Researcher: The target is the protein component of bacterial ribonuclease P: MKLHKEFQYVYNKGKNQHSQSVVLFFLPQPGVRKVGFTATKKLGNAVKRNRAKRRLRALFCEYSDSFKDGTYVFVAKAAIFDAPFEKLTNDFNKVLSRAKTLT

The starting nanobody, numbered sequentially along its chain, is: ELQLVESGGGLVQAGGSLTVSCAASGDVGHIKYMGWSRQAPGKERELVAEISSSGRINYADTVKGRFTISRDNAKNTLYLQMNSLKPEDTAMYYCAALSGKYPEDIDEHWGQGTQVTVSG

Modeller: Every structure and binding effect described here is predicted by computation, not measured.

Researcher: What does N58->R do in the nanobody's CDR2?

Modeller: The candidate is far less likely to bind, by the model. N58 only grazes target R98, and with arginine there the nanobody has no reliable predicted placement. Repulsion between the two arginines is a plausible cause. The starting design remains the incumbent.

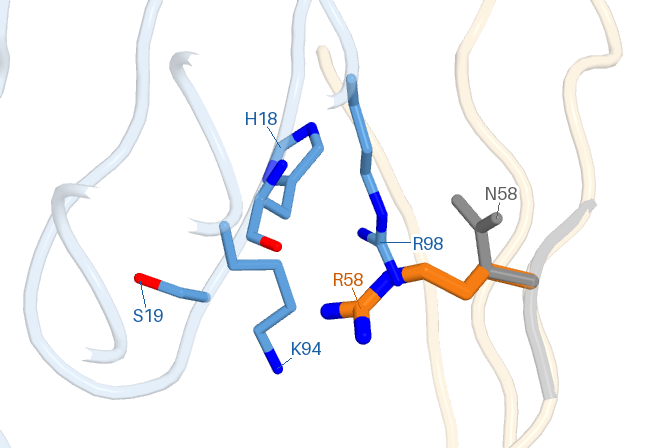
N58->R is overlaid on the earlier pose, with the old side chain gray, the new one orange, and target H18, S19, K94 and R98 blue. Only one of the repeated predictions is pictured each time, with dashes for its possible hydrogen bonds; the text goes by what most predictions agree on, which may be fewer bonds.

Researcher: And K101->T, in CDR3?

Modeller: Predicted binding is about the same, so the incumbent stays. Both residues hydrogen-bond to target Q8 through their backbone, which probably explains why lysine is dispensable. Binder E104 picks up contact with target L3, to no evident benefit.

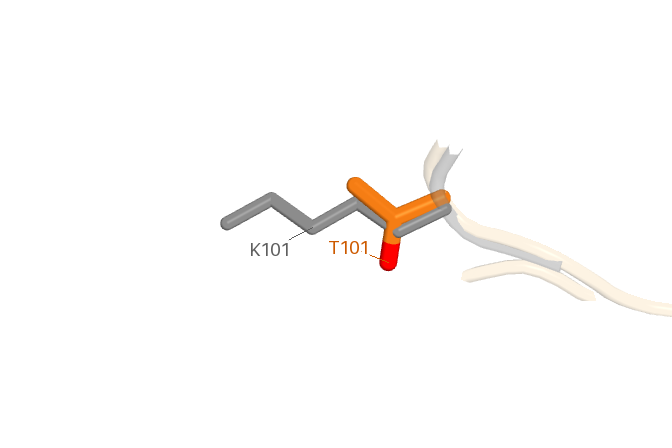
K101->T is shown with no target residue close enough to draw.

Researcher: What about Y33->Q, in CDR1?

Modeller: By the model, this one is less likely to bind, and tyrosine stays. Y33 rests against target H18 and hydrogen-bonds to target K77, whereas the glutamine candidate cannot be placed with confidence. Glutamine can still form hydrogen bonds, so the missing aromatic ring is the likelier problem.

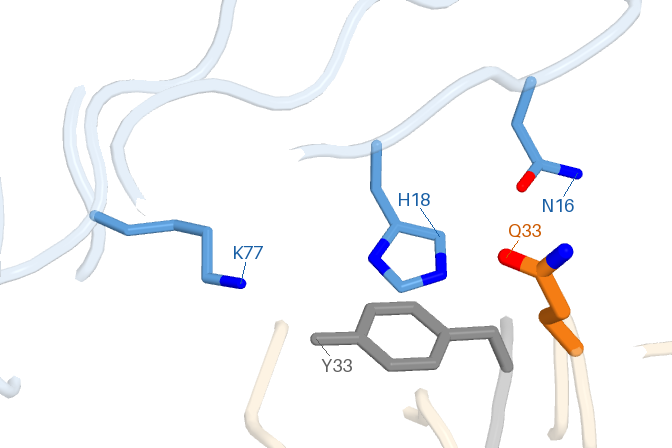
Y33->Q appears with target N16, H18 and K77.

Researcher: How does E104->P fare in CDR3?

Modeller: It is far less likely to bind in the prediction and is dropped. The backbone of E104 hydrogen-bonds to target R49, but with proline no dependable pose emerges. Proline restricts backbone angles and lacks an amide hydrogen, so it may disrupt the loop's shape here.

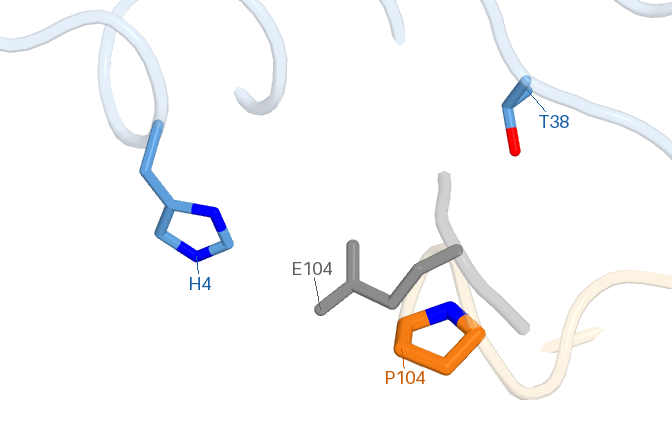
E104->P is overlaid on the earlier pose, beside target H4 and T38.

Researcher: What happens with S53->D, in CDR2?

Modeller: The model makes this candidate more likely to bind, and it becomes the incumbent. Serine has no steady target contact, while aspartate hydrogen-bonds to target N16. Its longer, hydrogen-bond-accepting side chain probably reaches a partner that serine misses. The gain comes even though binder R56 now lies near the similarly charged target K15.

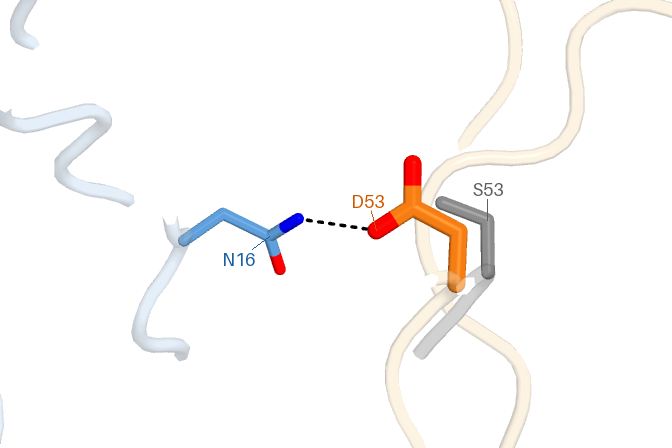
S53->D is shown beside target N16.

Researcher: With D53 in place, what does P103->I do in CDR3?

Modeller: The result is more likely to bind, by the model, so the incumbent now carries D53 and I103. Proline lies against target L3, Q8 and Y11, with a backbone hydrogen bond to T38. Isoleucine instead nestles against target F7, Y11 and T38, and its backbone bonds to Q8.

A branched hydrocarbon plausibly suits that largely aromatic patch. The close approach of binder R56 to target K15 also disappears, which may help, although binder D105 and I106 lose their packing against target K41 and V75, respectively.

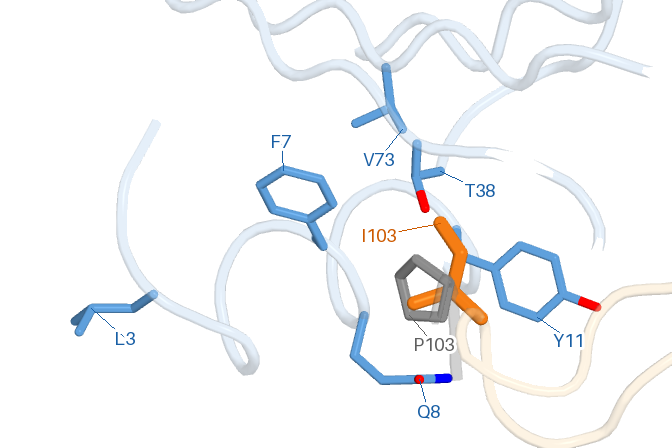
P103->I appears among target L3, F7, Q8, Y11, T38 and V73.

Researcher: What about reversing a CDR2 charge with R56->E?

Modeller: The modelled chance of binding hardly moves, and the incumbent stands. Arginine hydrogen-bonds to target N16 and Q17 and lies against Q17. Glutamate keeps only a bond to Q17, while binder N58 gains one to target R98. These differences may offset each other, or may simply matter little.

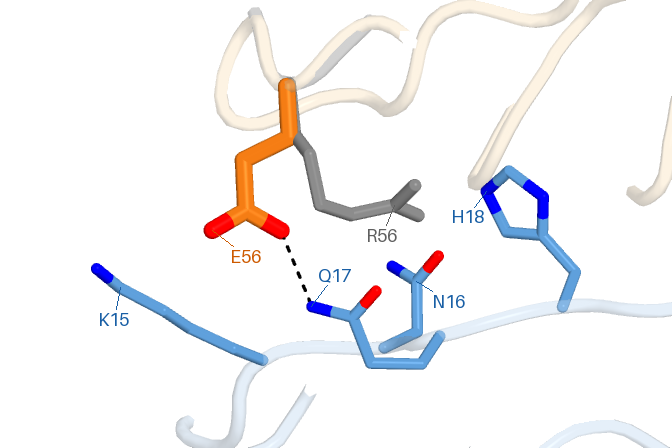
R56->E is shown with target K15, N16, Q17 and H18.

Researcher: And Y102->I, in CDR3?

Modeller: It is about as likely to bind as the incumbent, by the model, and is not kept. Isoleucine leans on target Q8 as tyrosine does, suggesting that this contact needs no ring.

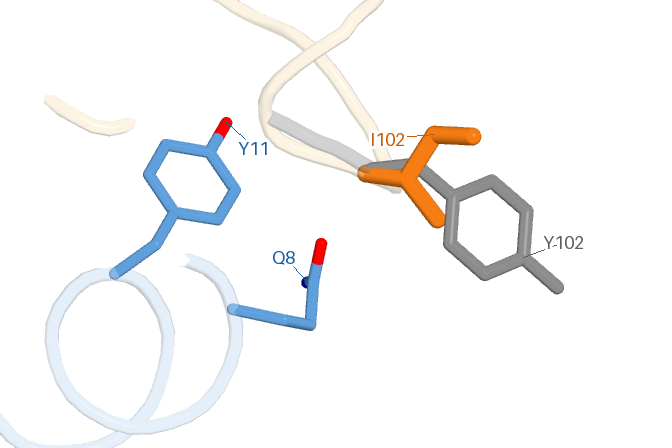
Y102->I appears beside target Q8 and Y11.

Researcher: How does R56->L compare, back in CDR2?

Modeller: The prediction is essentially level, so arginine stays. Leucine trades the hydrogen bonds to target N16 and Q17 for packing against target K15, whose side chain has a long hydrocarbon stem. This site seems to accept either polar or nonpolar contact.

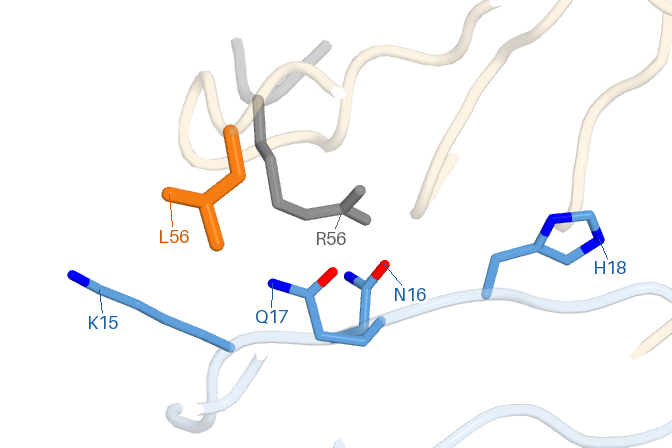
R56->L is shown with target K15, N16, Q17 and H18.

Researcher: What does Y33->W do in CDR1?

Modeller: With tryptophan the nanobody is more likely to bind, by the model, and W33 joins D53 and I103 in the incumbent. The new ring still rests on target H18, but the hydrogen bond to target K77 goes, as does one from binder E50 to H18. The contacts alone do not explain the gain. A broader aromatic face may cover the histidine better, which would also fit the setback with glutamine.

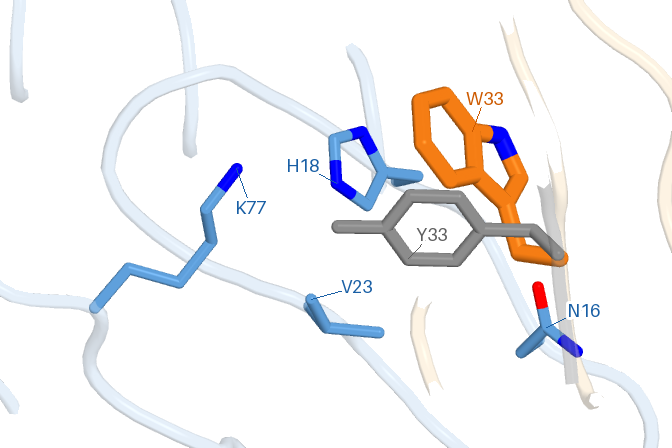
Y33->W appears with target N16, H18, V23 and K77.

Researcher: What about D107->E, in CDR3?

Modeller: Binding is predicted to be about equally likely, and the incumbent holds. Aspartate lies against target K41 and K42 and hydrogen-bonds to the backbone of K42. Glutamate bonds to both backbones but packs only against K42. Meanwhile, binder I106 gains contact with target T40, and binder E108 loses its backbone bond to K42. Either acid appears to suit these lysines.

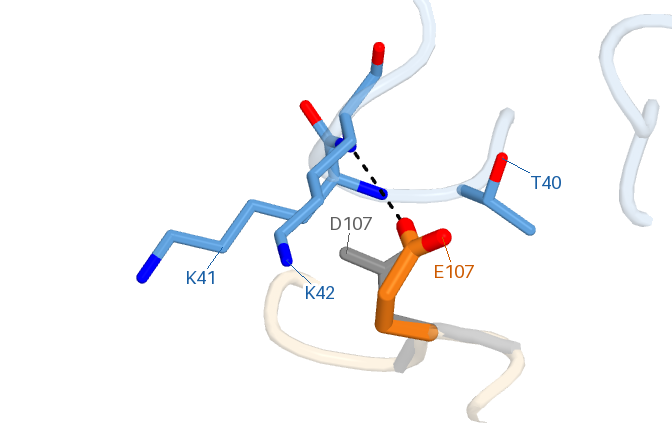
D107->E is shown beside target T40, K41 and K42.

Researcher: How does K32->F fare in CDR1?

Modeller: This candidate is less likely to bind, the model indicates, so lysine stays. Both residues pack against target Y11 and F25. Lysine also hydrogen-bonds to the backbone of Y11, and its own backbone bonds to target N16. With phenylalanine those bonds vanish, and binder R56 and N58 lose contacts too, although binder I106 regains target V75. The site probably favors lysine's pairing of a nonpolar stem with a hydrogen-bonding tip.

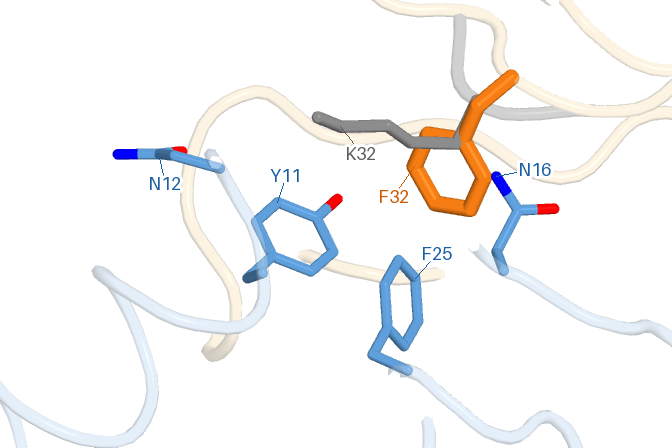
K32->F appears with target Y11, N12, N16 and F25.

Researcher: And K101->H, in CDR3?

Modeller: The model sees no real difference, leaving the incumbent in place. Histidine preserves the backbone hydrogen bond to target Q8, just as threonine does.

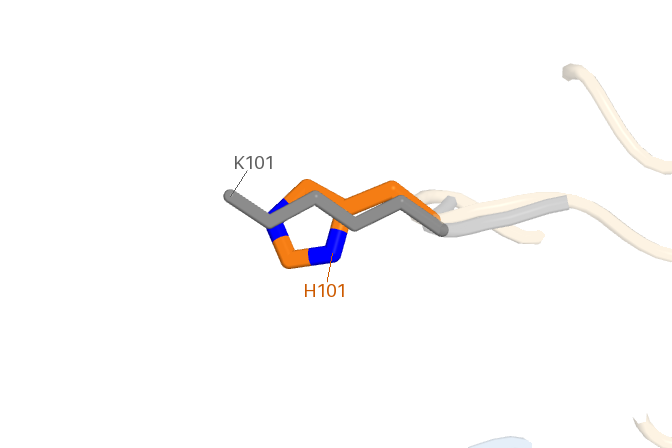
K101->H is shown without target residues, none being close enough to draw.

Researcher: What does K101->Y do at the same position?

Modeller: It leaves the predicted likelihood of binding much the same and is not adopted. The backbone bond to target Q8 persists. Binder I106 gains contact with target T40, while binder R56 loses its hydrogen bonds to target N16 and Q17, another hint that those bonds contribute little.

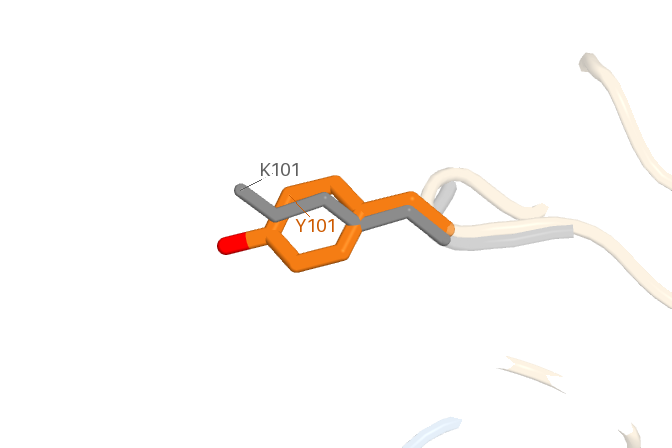
K101->Y appears with no target residue within drawing distance.

Researcher: What happens with R56->N, in CDR2?

Modeller: By the model, it roughly ties with the incumbent, which stays. The shorter asparagine retains a hydrogen bond to target Q17 but gives up arginine's packing there and its bonds to target N16. As with glutamate and leucine, losing arginine's reach and charge seems to cost little.

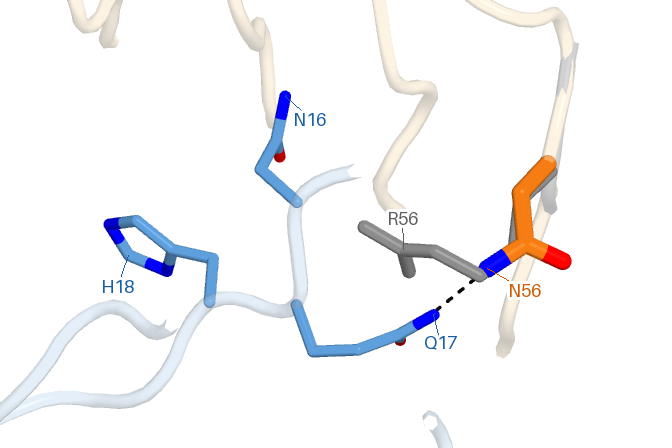
R56->N is shown beside target N16, Q17 and H18.

Researcher: How about Y102->R, in CDR3?

Modeller: Predicted binding is largely unaffected, and tyrosine is retained. Arginine merely brushes target Q8 and Y11, where tyrosine packs against Q8, so even that packing looks optional.

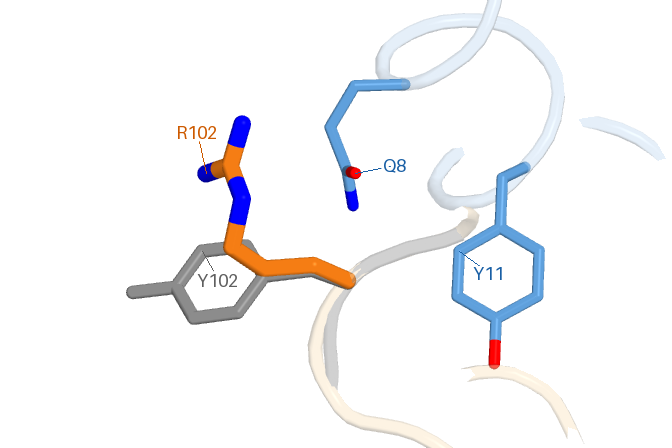
Y102->R appears with target Q8 and Y11.

Researcher: And S99->E, in the same loop?

Modeller: The candidate is about as likely to bind, by the model, and the incumbent is unchanged. Serine and glutamate both only skim target Y11, and the added charge apparently finds no partner.

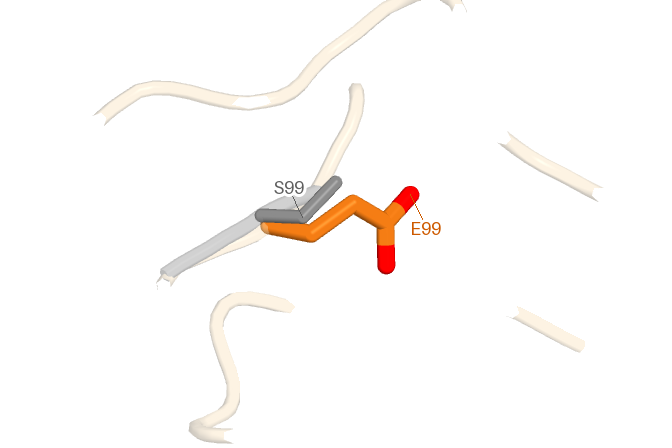
S99->E is shown with no target residue near enough to include.

Researcher: What does I103->N do in CDR3?

Modeller: Asparagine makes the nanobody less likely to bind, by the model, so isoleucine stays. The packing against target F7, Y11 and T38 and the backbone bond to Q8 give way to a glancing touch on Q8. Nearby, binder G100 loses its backbone bond to target Y11, and binder K101 and Y102 lose their hold on Q8.

New contacts from binder K32, L98 and E104 to target N12, H18 and Q8, respectively, do not make up for this. A polar amide probably cannot anchor the loop on this patch as a hydrocarbon does.

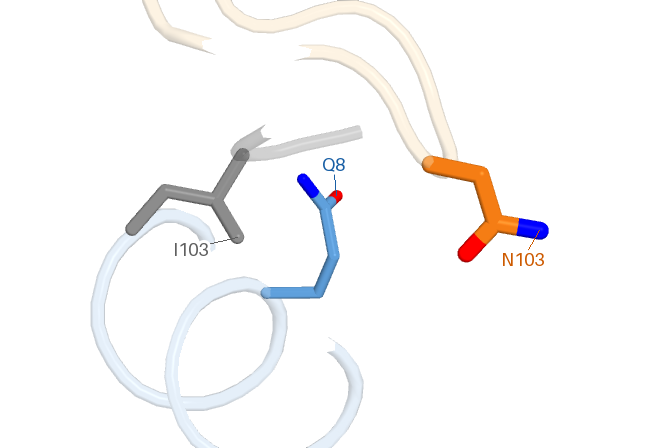
I103->N is shown beside target Q8, with the old binder overlaid on the new pose.

Researcher: Which design comes out best overall?

Modeller: The one carrying Y33->W + S53->D + P103->I. By the model, it is far more likely to bind than the starting nanobody, and its interface is predicted with confidence.

Its sequence is: ELQLVESGGGLVQAGGSLTVSCAASGDVGHIKWMGWSRQAPGKERELVAEISDSGRINYADTVKGRFTISRDNAKNTLYLQMNSLKPEDTAMYYCAALSGKYIEDIDEHWGQGTQVTVSG

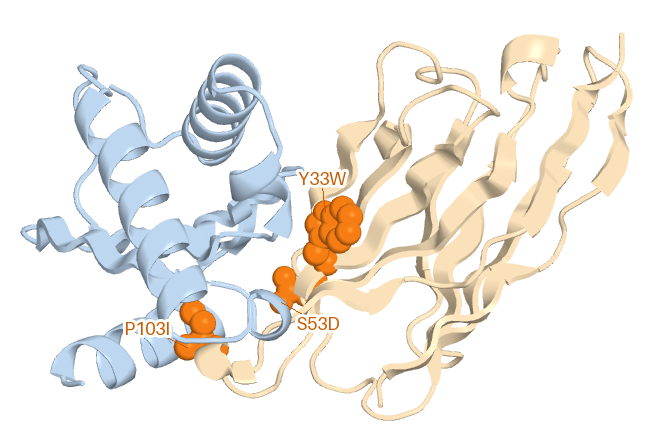
The whole final complex shows the target in pale blue and the binder in pale orange, with the changed side chains W33, D53 and I103 as orange spheres.

Researcher: So what does this target want from a binder?

Modeller: The predictions favor a branched, nonpolar side chain at binder position 103 against target F7, Y11 and T38, a broad aromatic ring at 33 against target H18, and a hydrogen-bond acceptor such as aspartate at 53 for target N16. At binder position 32 they prefer lysine, which both packs against target Y11 and F25 and bonds to the backbone of Y11.

Around these, binder L98 and I106 cover target V23, Y11 and F25, while binder E50, D105 and E108 form salt bridges with target R98, K41 and K77, respectively. No candidate alters those binder residues, so their importance is inferred from the structure alone. Binder positions 56, 99, 101 and 102 tolerate the changes tried without benefiting, and 107 accepts either acid.

The predictions argue most strongly against arginine at binder position 58, next to target R98, and proline at 104. They also disfavor a polar amide in place of the packing side chain at 33 or 103, and phenylalanine at 32, which keeps the packing but sacrifices the hydrogen bonds.